Biochemist: The target is the TubC N-terminal docking domain-containing protein from Methylovulum.

Target sequence: MGALSKIQTAGFTINLIGDSFEVTPASALTDGQRVFLKSHKAEIIAELRAEQATNDADTFDDRHHCHECRNLINGRCITQRFRPVDDIPRRCADYVGRVRS

Starting nanobody, numbered sequentially: QVQLVESGGGLVQAGDSLRLACAASGITSSTYDMGWFRQAPGKEREYIARIDYDDSILYYADSVKGRYTISRDNAKNTAYLQMNSLKPEDTANYYCAAWDSDFDGDRYSDADYWGQGTQVTVSS

Computed backbone of the complex, before any changes:
Amino acid sequence: MGALSKIQTAGFTINLIGDSFEVTPASALTDGQRVFLKSHKAEIIAELRAEQATNDADTFDDRHHCHECRNLINGRCITQRFRPVDDIPRRCADYVGRVRS
Amino acid sequence: QVQLVESGGGLVQAGDSLRLACAASGITSSTYDMGWFRQAPGKEREYIARIDYDDSILYYADSVKGRYTISRDNAKNTAYLQMNSLKPEDTANYYCAAWDSDFDGDRYSDADYWGQGTQVTVSS
């Protein structure tokens, strides 16, 4: 369990603010918990930033439809060797977008 | 000799903003936290905000979260408390406090230094 999870599980709210963070409620923190936060400051900031970066990446859709791919020839994908019979977006390493002229 | 001098208090209307300042002098350590407490008549003193000595970690009471912002200017040895969306229940004497980091940090409720207080009155 990482430092951020430990303090959140103890009942505190931690929010990233610029290059630091804020903690609420201050009155419930013990001296040991405050020392823990100060000792693990860089780790907590890194975890908060990693959470935000992961969330941003998860909202980016890098999937493509096979019917938009140059490798779909006569309804068959020539690189993956299958027929995509549905219109479900997929992550595909061999995707090559069709050029429009 | 260590002194903490508060300023910026006054009488305002509900919904208004105020900015308190606390100028510190005589503290020779570069590693001291600063913070704010308040006390309304007939009530116990309430710990409301604290800022880490390197301006990184911010601490707030639930009662002021989202409305108050603590900051500091180390070049001026001054801490600030920006108070927004003030309510009549925020009426209190506001005290600046400082914690000397030469202690191990076990004393979150007992600051090493205290200011004289500045009164904030919020009328409805």

The structures and effects on binding are all computed, and none has been tested experimentally.

What does Gly105Tyr + Asp106Tyr + Arg107Ser do in the binder's CDR3?

Structural biologist: Originally, Gly105 grazes target Arg34, Arg107 grazes target Asp31, and Asp106 brushes both. The variant is predicted to destabilize the complex greatly. No reliable pose emerges, so the cause is unclear, and the starting design remains the reference.

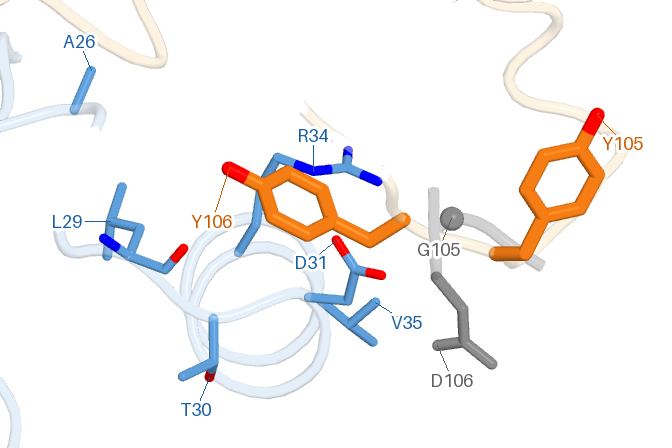
Asp106Tyr + Gly105Tyr overlaid on the reference pose near target Asp31 and Arg34, with old side chains gray, new ones orange and target residues blue. Only one of the repeated predictions is pictured each time, with dashes for its possible hydrogen bonds; a bond that most other predictions lack is treated as absent in the text.

Biochemist: What about Tyr59Phe + Gly105Tyr + Arg107Ser?

Structural biologist: Tyr59, in CDR2, rests against target Val23, Leu29 and Arg34. This combination is predicted to stabilize the complex and becomes the reference. Phe59 keeps those neighbors and adds target Ala26, while Tyr105 and Ser107 only graze target Asp31. Binder Tyr108 meets target Ser27, and binder Asp33 loses its salt bridge to target Arg34. Dropping the hydroxyl may suit this largely nonpolar patch, but no single change can take the credit.

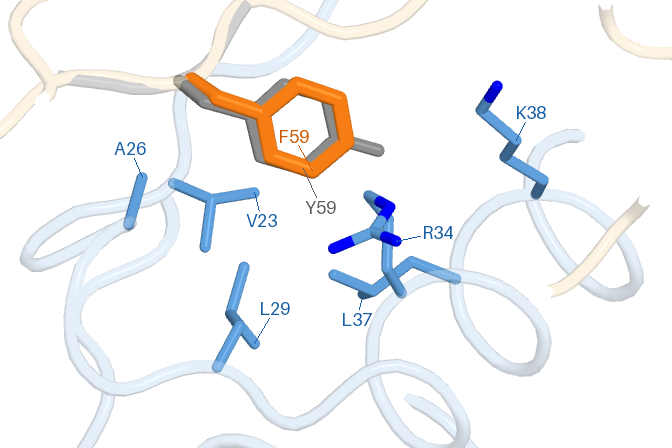
Tyr59Phe beside target Val23, Ala26, Leu29 and Arg34.

Biochemist: And Ser56Ile + Asp104Met + Tyr108Val?

Structural biologist: Ser56 hydrogen-bonds to target Lys41 and, backbone to backbone, to target Phe21. Asp104 brushes target Val35, and Tyr108 touches target Ser27. Strong destabilization is predicted, with no dependable pose. Losing the serine hydroxyl may contribute.

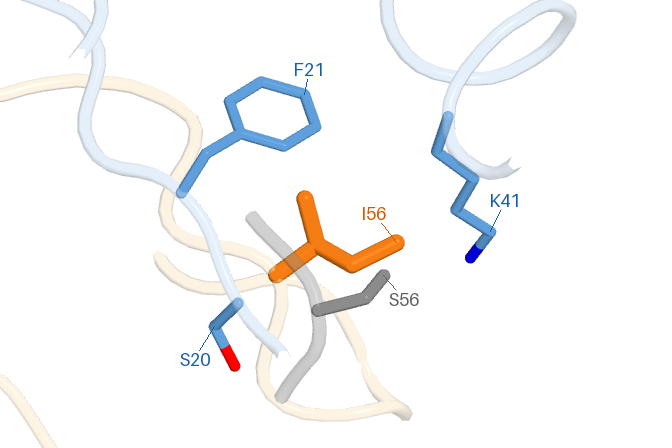
Ser56Ile overlaid on the reference pose near target Ser20, Phe21 and Lys41.

Biochemist: How does Asp104Tyr fare alone?

Structural biologist: The aspartate has just that glancing contact with target Val35. Tyrosine is predicted to stabilize the complex and joins the reference. Tyr104 makes a backbone hydrogen bond with target Asp31. Binder Asp102 gains one with target Arg34, plus packing and a salt bridge with target Lys38. The benefit may come from how the whole loop settles against the target's helix.

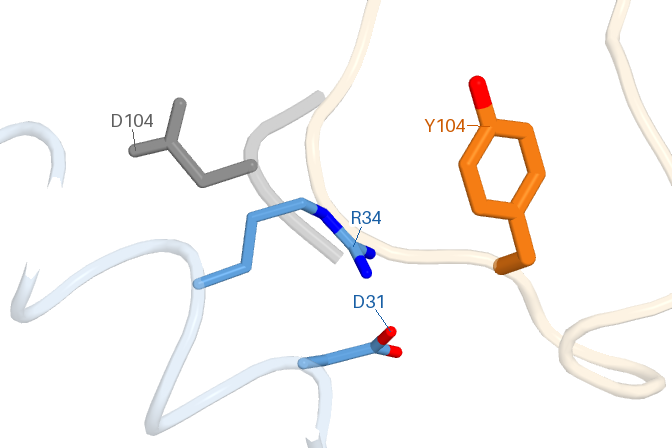
Asp104Tyr near target Asp31 and Arg34, with the old binder overlaid on the new pose.

Biochemist: What happens with Ser101Ala?

Structural biologist: Ser101 has no persistent target contact. The change is predicted to destabilize the complex sharply. Alanine has none either, but binder Asp102 loses its hold on target Arg34 and Lys38. The serine hydroxyl may help shape CDR3.

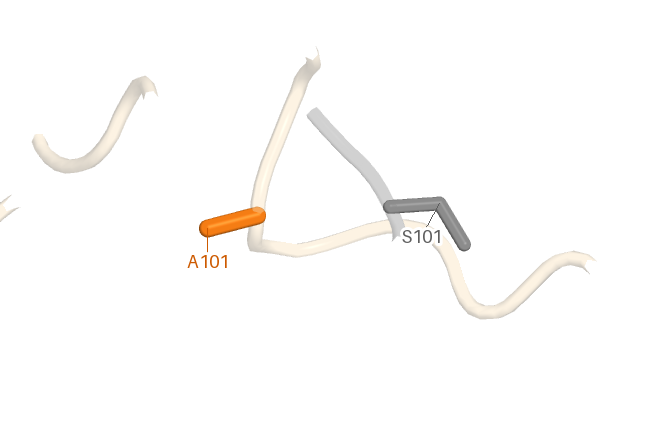
Ser101Ala, with the old binder overlaid and no target residue close enough to draw.

Biochemist: And Tyr53Asp, in CDR2?

Structural biologist: Tyr53 lightly touches target Lys41. The predicted complex is much less stable. Asp53 forms salt bridges with target Lys38 and Lys41, yet binder Asp102 loses its hydrogen bond to target Arg34 and its packing on Lys38, while binder Phe103 leaves target Val35. The new charge pairs apparently cannot repay the disturbance to CDR3.

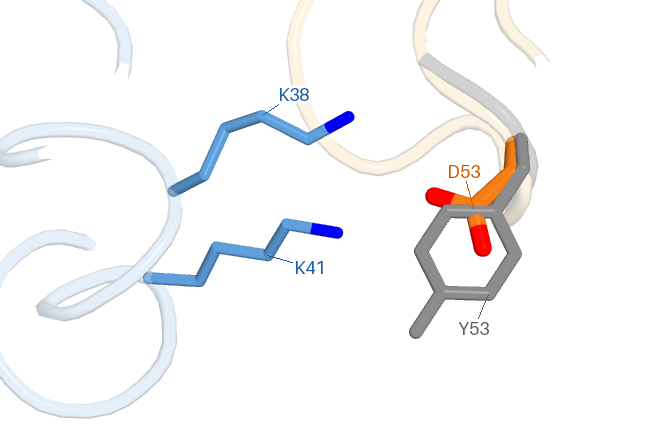
Tyr53Asp beside target Lys38 and Lys41.

Biochemist: What of Asp55Gly + Ser101Ala + Asp102Tyr?

Structural biologist: Asp55 has a backbone hydrogen bond with target Ser20, and Asp102, next to Ser101, engages target Arg34, Val35 and Lys38. This set is predicted to destabilize the complex severely. Its pose is uncertain, though Ser101Ala alone is already costly.

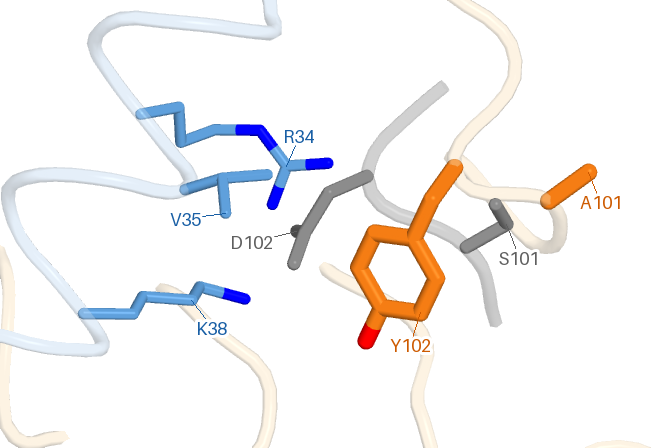
Asp102Tyr + Ser101Ala near target Arg34, Val35 and Lys38.

Biochemist: And Ser101Ala + Asp102Tyr + Phe103Tyr?

Structural biologist: Beyond the same pair, this alters Phe103, which lies against target Asp31 and Val35. A large loss of stability is predicted. Neither new tyrosine holds a target contact, and Ala101 only brushes target Lys38. Binder Tyr104 trades its bond to target Asp31 for contact with target Val35, suggesting a displaced loop.

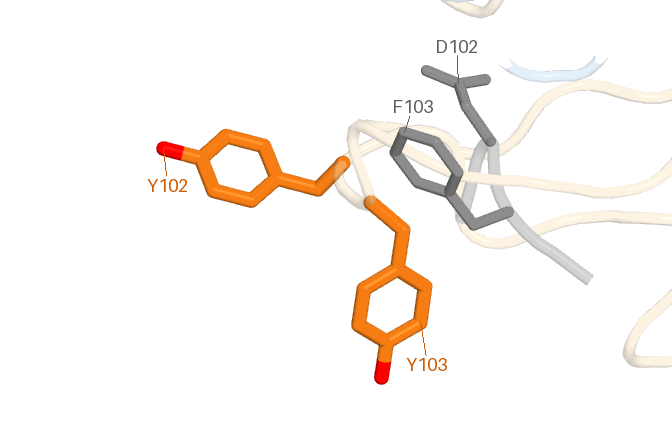
Asp102Tyr + Phe103Tyr, with the old binder overlaid and no target residue close enough to draw.

Biochemist: How about Ser101Ala + Asp102Tyr + Ser109Phe?

Structural biologist: Of these, only Asp102 steadily touches the target. The variant is predicted to destabilize the complex. Tyr102 and Phe109 find no lasting partner. Binder Asp33 regains target Arg34, but binder Asp52 loses its salt bridge to target Lys41. Removing Asp102's charge plausibly contributes.

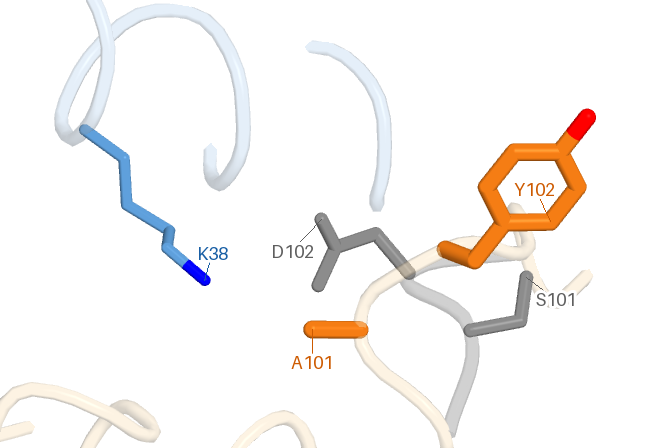
Asp102Tyr + Ser101Ala near target Lys38, with the old binder overlaid.

Biochemist: What does Ser56Asp + Ile57Met + Tyr104Phe do?

Structural biologist: Ile57 nestles among target Phe21, Leu37, Lys38 and Lys41. Ser56 bonds to target Phe21 and Lys41, and Tyr104 to target Asp31. Together the changes are predicted to destabilize the complex greatly. Without a trustworthy pose, their roles stay unresolved.

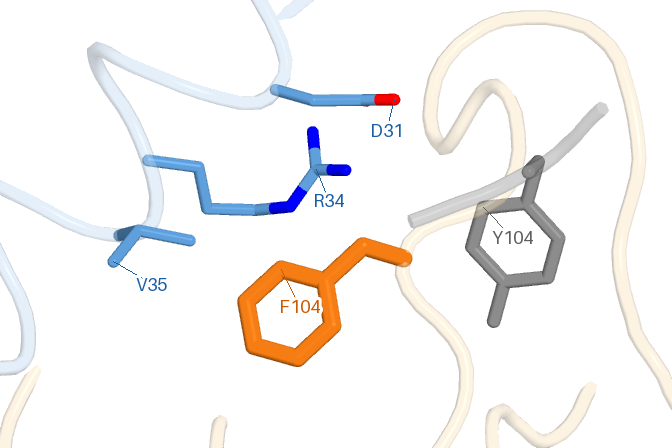
Tyr104Phe overlaid on the reference pose near target Asp31, Arg34 and Val35.

Biochemist: And Ser109Phe by itself?

Structural biologist: Ser109 makes no lasting target contact. Predicted stability falls steeply. Phe109 makes none either, while binder Asp102 releases target Arg34 and Lys38, and binder Asp106 pairs with that arginine. The bulky ring may rearrange CDR3. The loss is milder alongside Ser101Ala + Asp102Tyr, so these effects do not simply add.

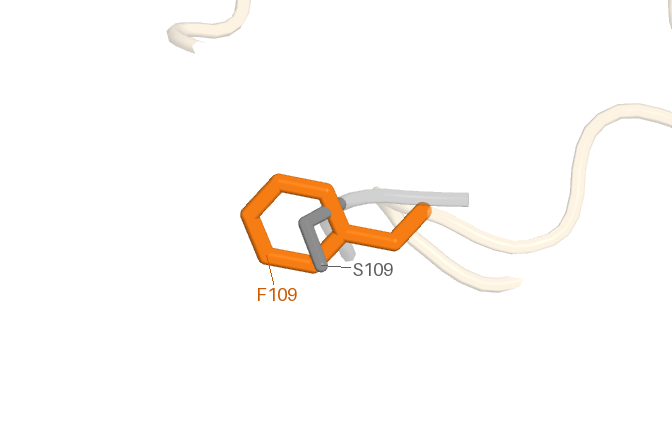
Ser109Phe, with no target residue close enough to draw.

Biochemist: What about Ser56Gly + Ile57Lys + Asp102Glu?

Structural biologist: Ser56 and Ile57 both contact target Phe21 and Lys41, and Asp102 pairs with target Lys38. The variant is predicted to destabilize the complex strongly and yields no reliable pose. One suspect is Lys57, which would put positive charge near both target lysines.

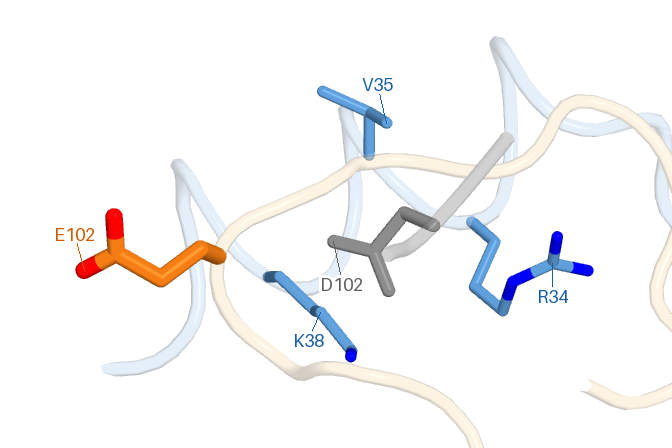
Asp102Glu overlaid on the reference pose near target Arg34, Val35 and Lys38.

Biochemist: And Tyr53Gly + Ser56Arg + Tyr104Glu?

Structural biologist: Tyr53 grazes target Lys41, Ser56 bonds to it, and Tyr104 bonds to target Asp31. The prediction is severe destabilization, with the pose unsettled. Repulsion is possible, between Arg56 and target Lys41 or Glu104 and target Asp31.

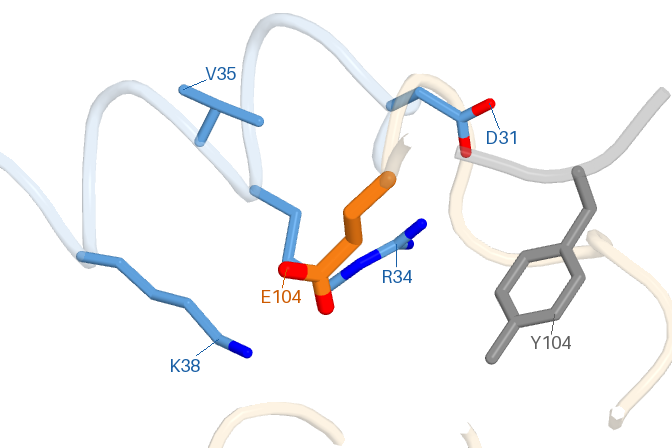
Tyr104Glu overlaid on the reference pose near target Asp31, Arg34, Val35 and Lys38.

Biochemist: How does Arg50His + Tyr53Trp + Asp54Val fare?

Structural biologist: Arg50 leans on target Arg34, close to its positive charge and that of target Lys38. Tyr53 brushes target Lys41, which forms a salt bridge with Asp54. These changes are predicted to destabilize the complex greatly. No clear pose results, but losing that bridge could outweigh any relief from repulsion.

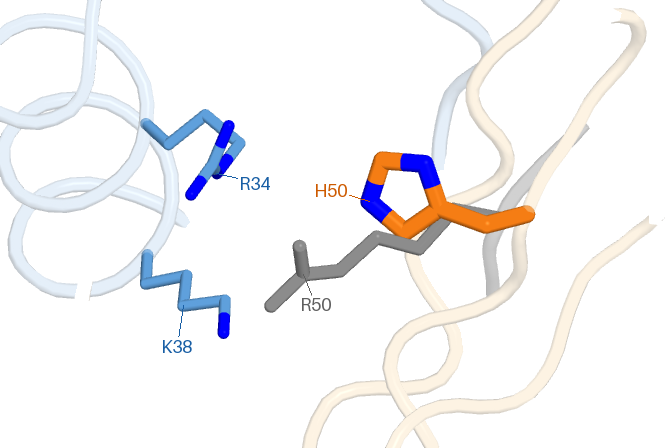
Arg50His beside target Arg34 and Lys38.

Biochemist: What of Asp33Tyr + Leu58Ile + Phe103Leu?

Structural biologist: In the reference, CDR1's Asp33 pairs with target Lys38, Leu58 shares backbone hydrogen bonds with target Phe21 and Val23, and Phe103 touches target Asp31 and Val35. A far less stable complex is predicted. With no dependable pose, the lost charge, altered branching and missing ring all remain possible causes.

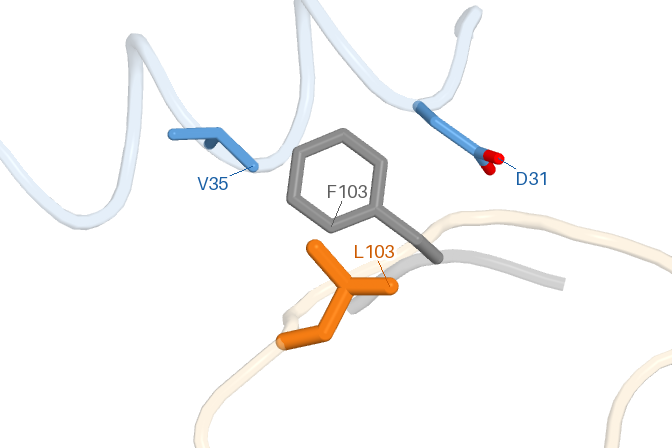
Phe103Leu overlaid on the reference pose near target Asp31 and Val35.

Biochemist: And Phe59Leu?

Structural biologist: Phe59 sits against target Val23, Leu29 and Arg34. Leucine is predicted to destabilize the complex sharply. It touches target Val23, Ala26 and Leu29 but misses Arg34. Binder Asp102 and Phe103 lose contacts, although Tyr104 and Tyr105 gain some. The site seems to need an aromatic ring's reach.

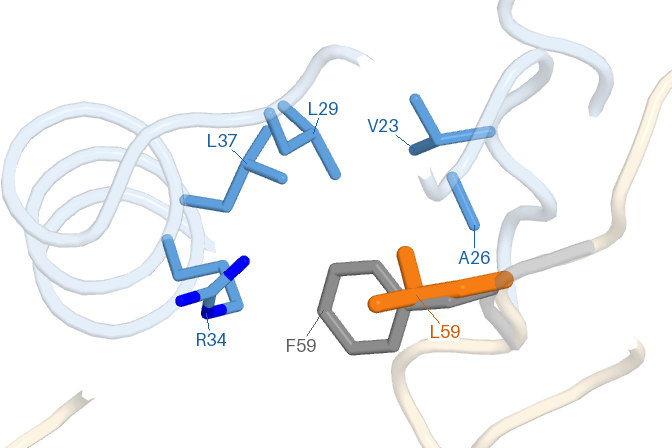
Phe59Leu among target Val23, Ala26, Leu29 and Arg34.

Biochemist: What does Ser56Lys do?

Structural biologist: Ser56 bonds to target Phe21 and Lys41. The change is predicted to destabilize the complex greatly, leaving no reliable pose. Repulsion from target Lys41 is plausible. However, variants carrying isoleucine, aspartate, glycine or arginine here also fare poorly, albeit with other changes, so the small hydroxyl side chain itself may matter.

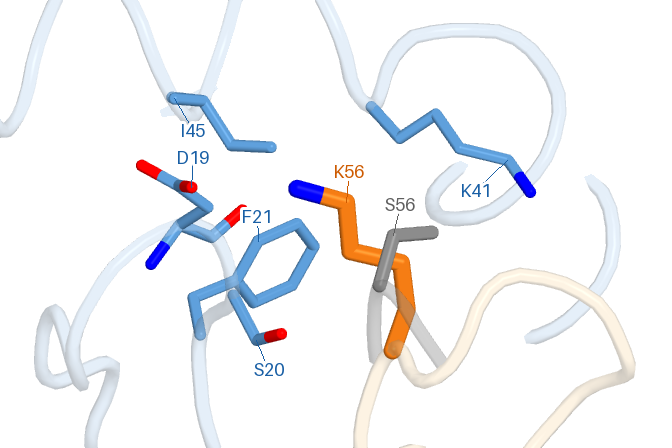
Ser56Lys overlaid on the reference pose near target Ser20, Phe21 and Lys41.

Biochemist: Which design is best overall?

Structural biologist: The one carrying Tyr59Phe + Asp104Tyr + Gly105Tyr + Arg107Ser. These changes are predicted to stabilize the complex greatly relative to the start, with moderate confidence in the modeled interface.

Final sequence: QVQLVESGGGLVQAGDSLRLACAASGITSSTYDMGWFRQAPGKEREYIARIDYDDSILFYADSVKGRYTISRDNAKNTAYLQMNSLKPEDTANYYCAAWDSDFYYDSYSDADYWGQGTQVTVSS

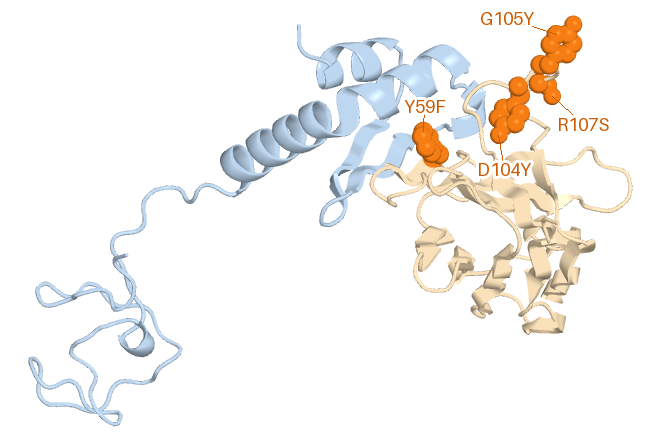
The whole final complex, with the target pale blue, the binder pale orange and changed side chains as orange spheres.

Biochemist: What does this target want from a binder?

Structural biologist: The predictions favor backbone pairing of binder Ser56, Leu58 and Tyr60 with the target strand around Phe21 and Val23. They favor a small polar serine at 56, hydrophobic Ile57 and an aromatic ring at 59. Acidic binder residues at 33, 52, 54 and 102 complement target Lys38 and Lys41, while aromatic Phe103 and Tyr104 meet the target helix around Asp31.

They disfavor lysine at binder position 56, leucine at 59 and aspartate at 53, despite its added salt bridges. They also favor keeping binder Ser101 and Ser109, which make no steady target contact but appear to keep Asp102 in place.